The target was a BON domain-containing protein from Solirubrobacterales.

Target sequence: MSTNGEIEAAVRAELMGDPRLPHPDEVAIAVDAGLVTLRGTVGSFAQLRAAVADARRSVGVTDVWDELQVRLLNEDRRKDAEIRGAALQRLIWDSEIPGEFLDVKVKDGWLTLKGQLSHQWQSDEAFDRVASLHGVTGVTNEIKVDERRAA

Starting binder sequence: DRRRERELDRFFDRFYDELDDLLRDFRRAWSENYPYMSRREKKRLRERFKRRFDRLYNRYEREWRELQQ

All structures and binding effects described here were computed, not measured.

The first mutant changed the starting binder, our initial template, by F to Y at position 12, R to G at position 46 and F to L at position 49. F12 had contacted target K79 and A81, R46 had paired with target E100, and F49 had leaned on target W93. Following these mutations, predicted binding was weaker. No reliable complex emerged, though glycine necessarily forfeited the salt bridge.

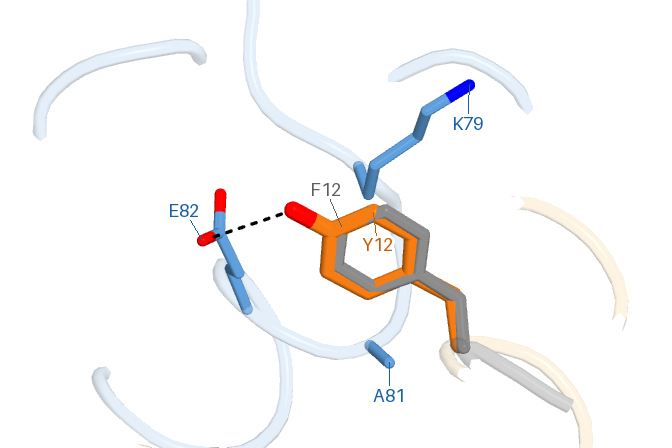
F to Y at position 12 beside target K79, A81 and E82, with the old side chain gray, the new orange and the target blue. Only one of the repeated predictions is pictured each time, with dashes for its possible hydrogen bonds; a bond that most other predictions lack is treated as absent in the text.

Next came L to F at position 23, R to K at 27 and F to L at 53. On the target, L23 had grazed L88 and its surroundings, R27 had hydrogen-bonded to the L102 backbone, and F53 had covered G85, Q89 and W93. Our calculations indicated that these mutations strongly disfavored complex formation. The pose was too uncertain to show why.

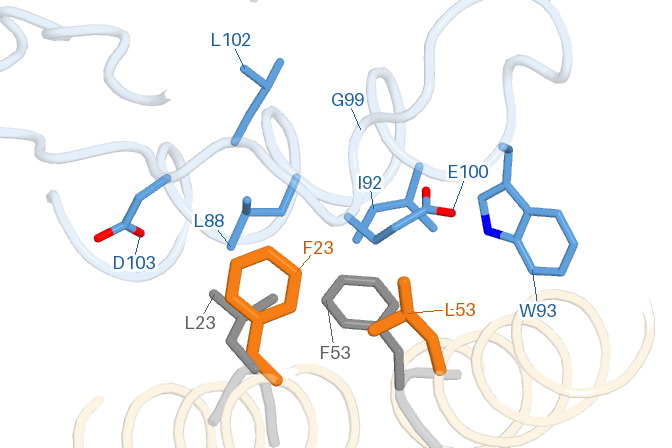
L to F at 23 and F to L at 53, near target L88, I92 and W93.

We then looked at F to E at position 15, Y to W at 34 and K to E at 50. F15 had touched target A81 and K50 target W93, while Y34 lacked a steady partner. The predicted call was much reduced binding. No dependable pose resulted, but carboxylates plausibly suited those nonpolar contacts poorly.

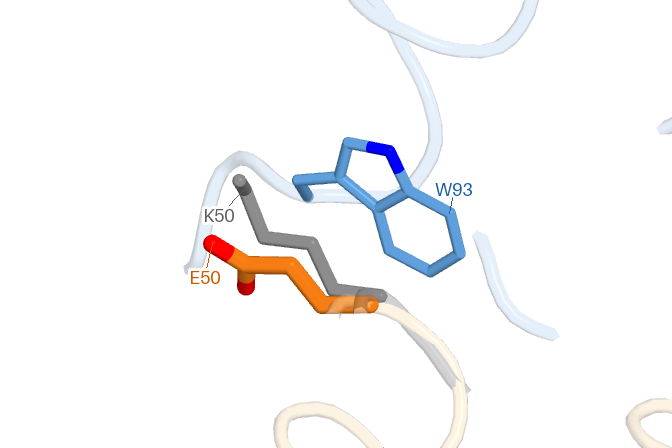
K to E at 50, overlaid on the template's pose beside target W93.

Another mutant combined R to E at position 27, F to Y at 49 and K to R at 50, at residues contacting the target's L102 backbone (R27) and W93 (F49, K50). The template was predicted to remain much the better binder. The mutant could not be placed confidently, although glutamate could not have donated arginine's hydrogen bond.

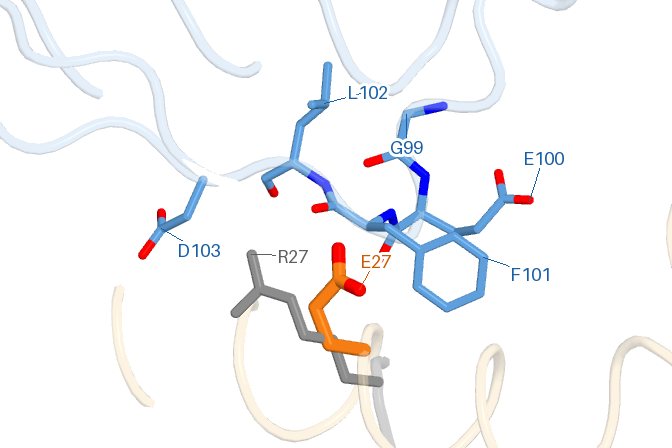
R to E at 27, overlaid on the template's pose near target E100 and L102.

We next made F to A at position 12, K to Q at 43 and K to A at 50. F12 had adjoined target K79 and A81, K50 had met target W93, and K43 had no lasting contact. In the model, this set seemed favorable to binding, and it became the template. A12 only brushed its partners, A50 still met W93, and binder L19 reached target R84, although the R46 salt bridge disappeared. Smaller side chains may have let the helices settle closer.

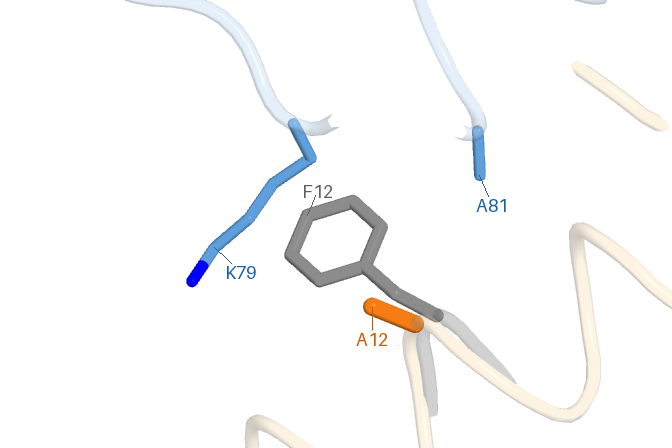
F to A at 12, beside target K79 and A81.

Into this template went L to Q at position 19, W to F at 30 and W to K at 64. On the target, L19 had contacted R84 and G85, W30 had hydrogen-bonded to E100, and W64 had skimmed K79. The mutant gained considerable predicted affinity and became the template. Q19 hydrogen-bonded to the target's A81 backbone and lay against R84 and L88, F30 rested on E100, and K64 paired with E82. Binder R46 also regained target E100. The new polar pairings probably helped, though none was tested alone.

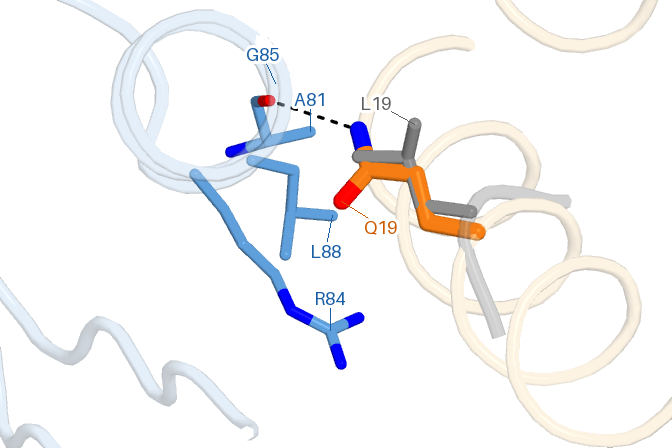
L to Q at 19, among target A81, R84, G85 and L88.

Then came D to S at position 1, D to Q at 54 and E to R at 66. Only D54 had engaged the target, hydrogen-bonding to Q89. Following these mutations, the binder was predicted to bind about as tightly, and the template stayed. None of the new residues held a contact, suggesting that this hydrogen bond was dispensable.

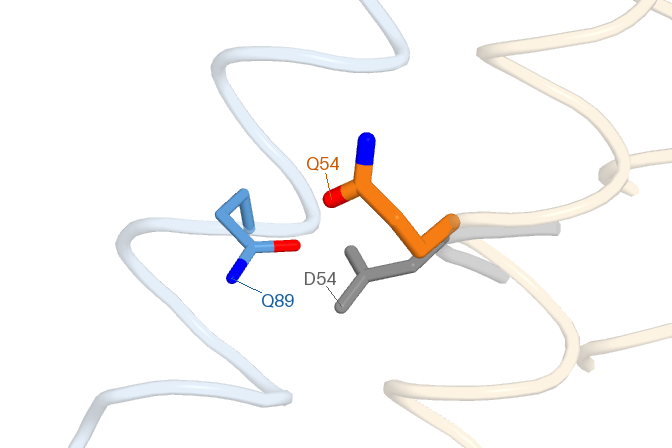
D to Q at 54, beside target Q89.

The next mutant carried E to D at position 5, L to K at 23 and K to T at 64. E5 and K64 had formed salt bridges with target K79 and E82, and L23 had touched target L88. Our calculations indicated that the set strongly disfavored complex formation. Both bridges vanished and the pose shifted, with K23 reaching target I92, L102 and D103. The shorter D5 and uncharged T64 probably could not anchor their end of the interface.

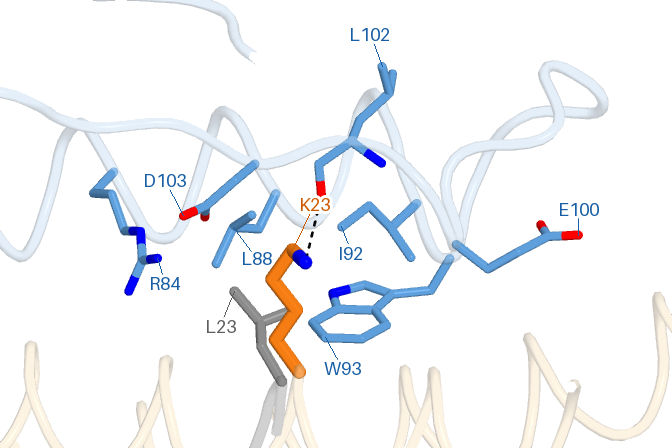
L to K at 23, near target L88, I92, L102 and D103.

We also examined E to Q at position 5, D to G at 20 and K to L at 64. Their salt-bridge partners on the target had been K79 for E5, R84 and K105 for D20, and E82 for K64. The prediction was sharply reduced binding. Only glancing contacts remained at these positions, suggesting that the charges mattered collectively, and glycine may also have loosened the helix.

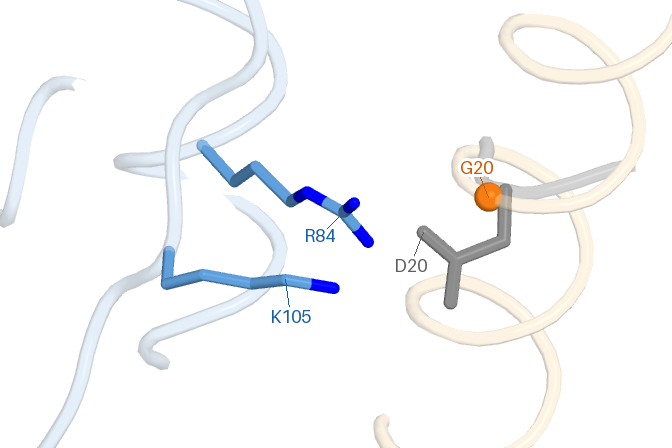
D to G at 20, facing target R84 and K105.

Another mutant had L to I at position 8, F to W at 26 and F to N at 30. On the target, L8 had touched K79, F26 both I92 and E100, and F30 E100. It was predicted to roughly match the template, which was kept. I8 receded from K79, W26 added target G99, and N30 still met E100, so position 30 apparently did not require a ring.

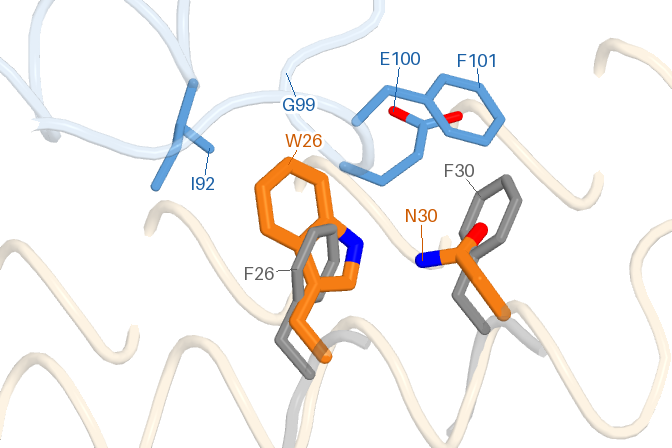
F to W at 26 and F to N at 30, near target I92, G99 and E100.

Next were Y to M at position 16, Y to W at 60 and K to R at 64. Y16 had lain across target D80, A81 and R84, hydrogen-bonding to R84 and the V106 backbone, while Y60 and K64 had bonded to target E82. In the model, these mutations seemed very unfavorable to binding. M16 kept only its A81 and R84 packing, W60 touched E82 without a hydrogen bond, and R64 hardly reached it. Bulk and charge alone apparently could not replace well-placed polar groups.

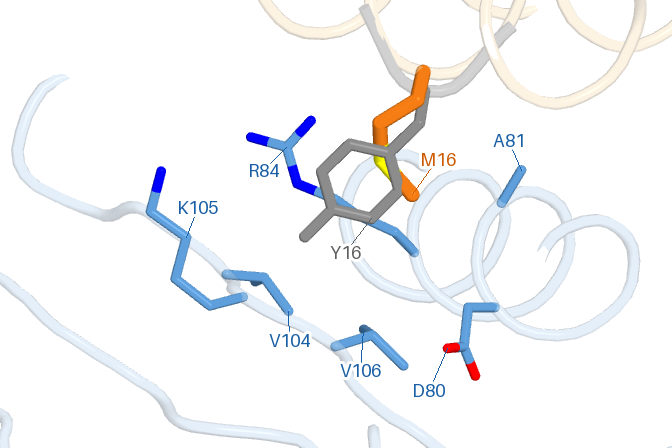
Y to M at 16, near target D80, A81, R84 and V106.

We then tried A to N at position 12, R to E at 27 and F to L at 30. On the target, A12 had touched K79, R27 had bonded to the E100 and L102 backbone, and F30 had rested on E100. This mutant lost predicted affinity. N12 retained K79, but E27 and L30 lay against target F101, and the salt bridges of binder E5 and R46 broke. Losing arginine's grip on the backbone probably contributed.

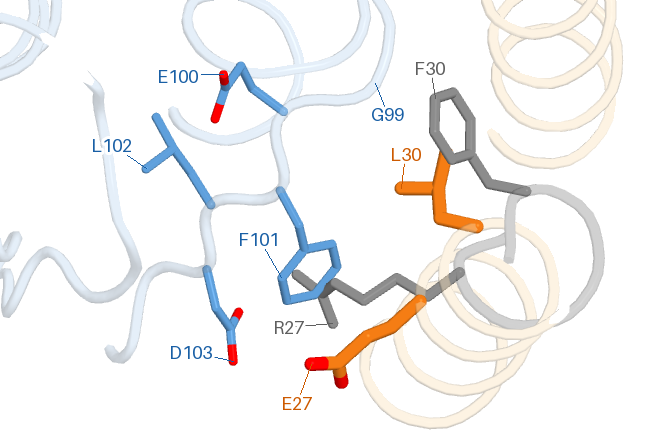
F to L at 30 and R to E at 27, along target G99 to D103.

Another set was L to F at position 8, Y to A at 16 and F to P at 53. On the target, L8 had met K79, Y16 the patch around R84 and V106, and F53 G85 and Q89. Following these mutations, predicted binding was far weaker. No trustworthy pose emerged, but alanine removed the ring and hydroxyl, and proline probably disrupted the second helix.

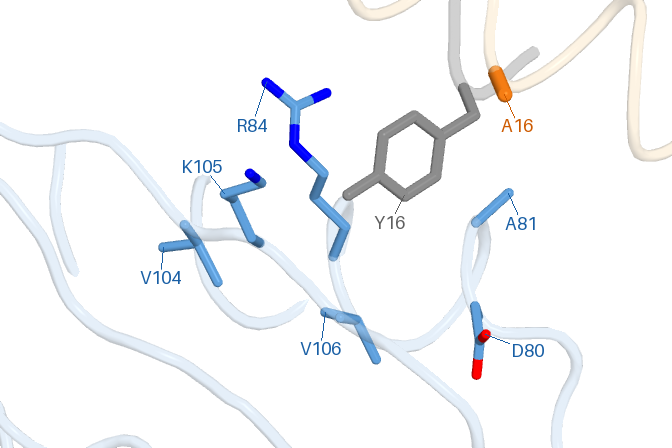
Y to A at 16, near target D80, A81, R84 and V106.

We next combined A to V at position 12, F to W at 26 and F to W at 49. A12 had touched target K79 and F26 target I92 and E100, while F49 now had no steady partner. Our calculations indicated that complex formation was strongly disfavored. V12 kept K79, W26 again added target G99, and W49 found no partner. Binder E5 lost its salt bridge. Since W26 had been tolerated earlier, suspicion fell on V12 or W49, though the contacts did not settle it.

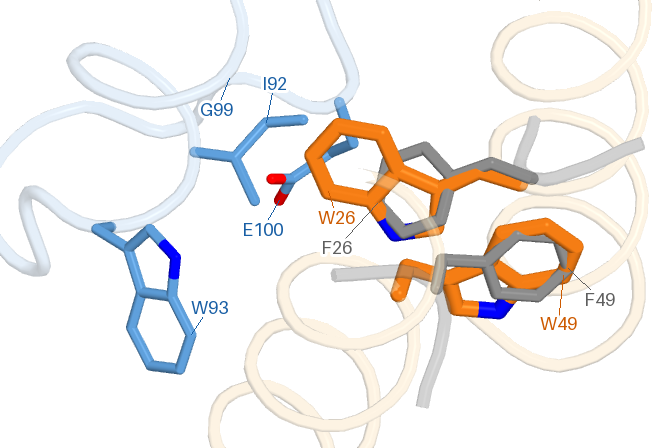
F to W at 26 and 49, near target I92, W93 and E100.

We looked next at A to Y at position 50, Y to R at 60 and K to E at 64. A50 had met target W93, and Y60 and K64 had held target E82. The predicted call was greatly reduced binding. Y50 contacted target Q89 and W93, R60 lost its hold, and E64 sat near E82, where like charges probably repelled.

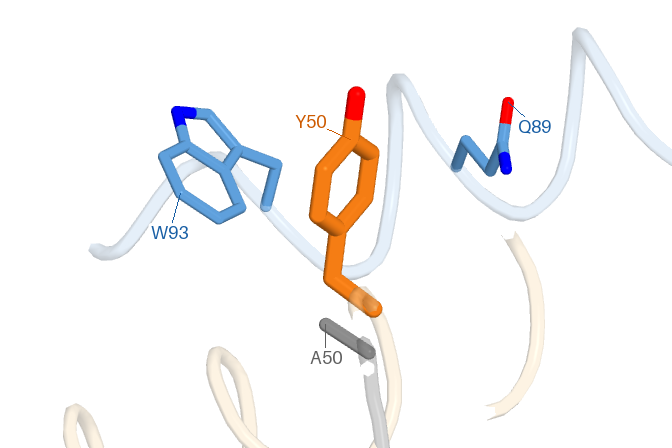
A to Y at 50, beside target Q89 and W93.

Then came L to I at position 8, D to W at 9 and Q to E at 19. L8 had touched target K79, D9 had paired with it, and Q19 had bonded to the target's A81 backbone. The template was expected to remain by far the better binder. No credible complex was obtained. I8 had been tolerated before, pointing to the loss of D9's charge or Q19's hydrogen-bond donor.

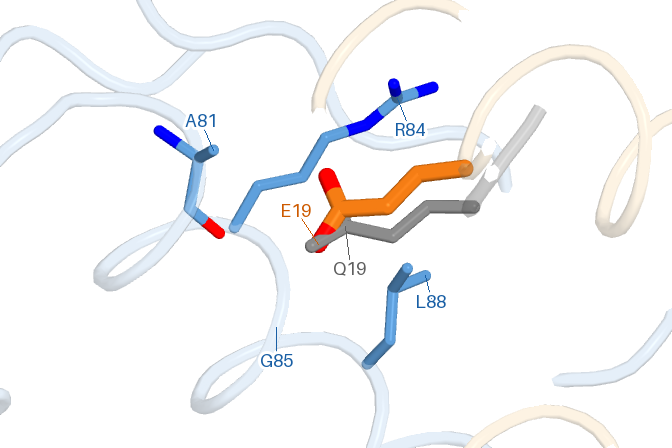
Q to E at 19, among target A81, R84, G85 and L88.

Another mutant carried L to Q at position 8, F to K at 53 and D to N at 54. On the target, L8 had contacted K79, F53 G85 and Q89, and D54 Q89. In the model, the set seemed largely inconsequential for binding, and the template stayed. Q8 and N54 had no steady partners, but K53 hydrogen-bonded to Q89 and lay along target W93, its long chain and amine perhaps compensating.

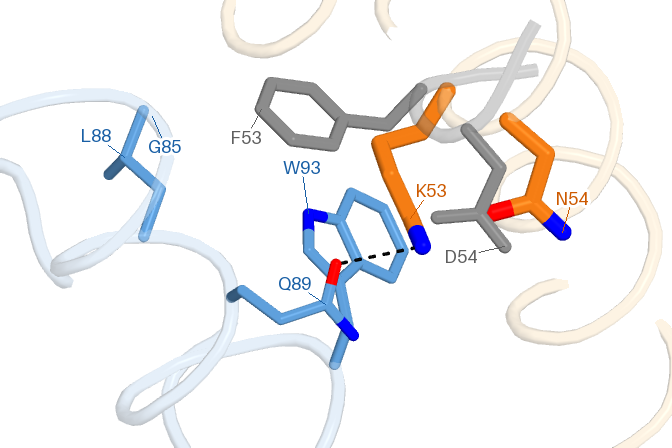
F to K at 53 and D to N at 54, near target Q89 and W93.

We also made L to R at position 8, Y to F at 16 and Q to F at 43. On the target, L8 had touched K79, Y16 had bonded to R84 and V106, and Q43 had grazed W93 and S95. This mutant lost much predicted affinity. R8 approached the like-charged target R78, F16 kept its packing without the hydrogen bonds, and F43 made no steady contact. Binder E5 and D9 both released target K79. Repulsion and the missing hydroxyl were plausible causes.

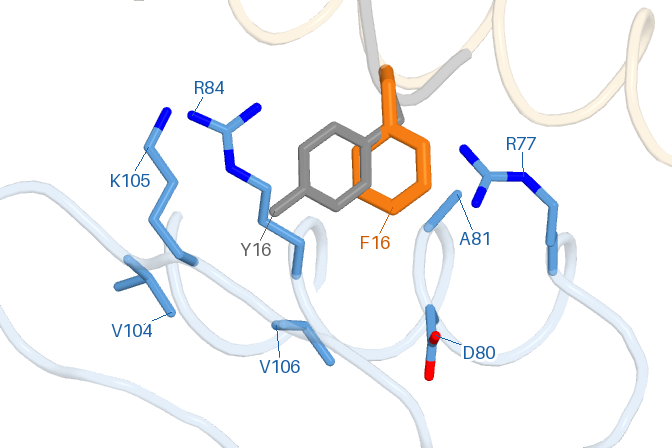
Y to F at 16, near target D80, A81, R84 and V106.

The best design overall was the template carrying A12, Q19, F30, Q43, A50 and K64. It had a confidently modelled interface and was predicted to bind far better than the starting binder.

Final binder sequence: DRRRERELDRFADRFYDEQDDLLRDFRRAFSENYPYMSRREKQRLRERFARRFDRLYNRYEREKRELQQ

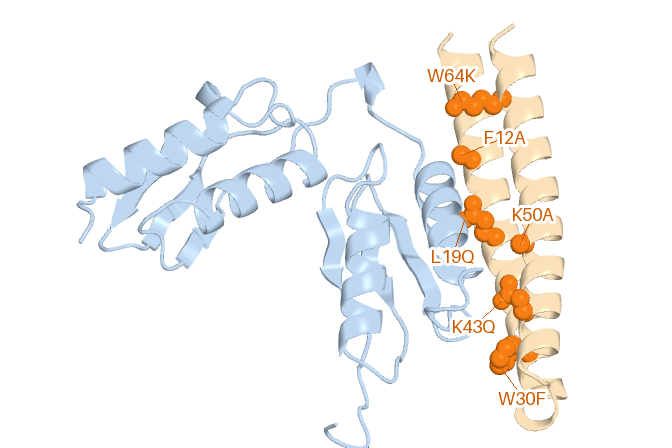
The final complex, with the target pale blue, the binder pale orange and side chains differing from the start as orange spheres.

Because mutations always came in groups, each preference remained an inference. The predictions favored complementary charges, with binder E5 and D9 at target K79, D20 at R84 and K105, and K64 at E82. They also favored well-placed hydrogen bonds, from binder Y16, Q19 and R27 to the target's backbone and from Y60 to target E82. Alanine suited binder positions 12 and 50, and leucine suited position 23, against target L88. Binder positions 8, 26, 30, 53 and 54 accepted some substitutions. The predictions argued against proline or glycine within the helices, acids at binder positions 19, 27 and 64, a positive charge near target R78, and replacing Y16, even with phenylalanine.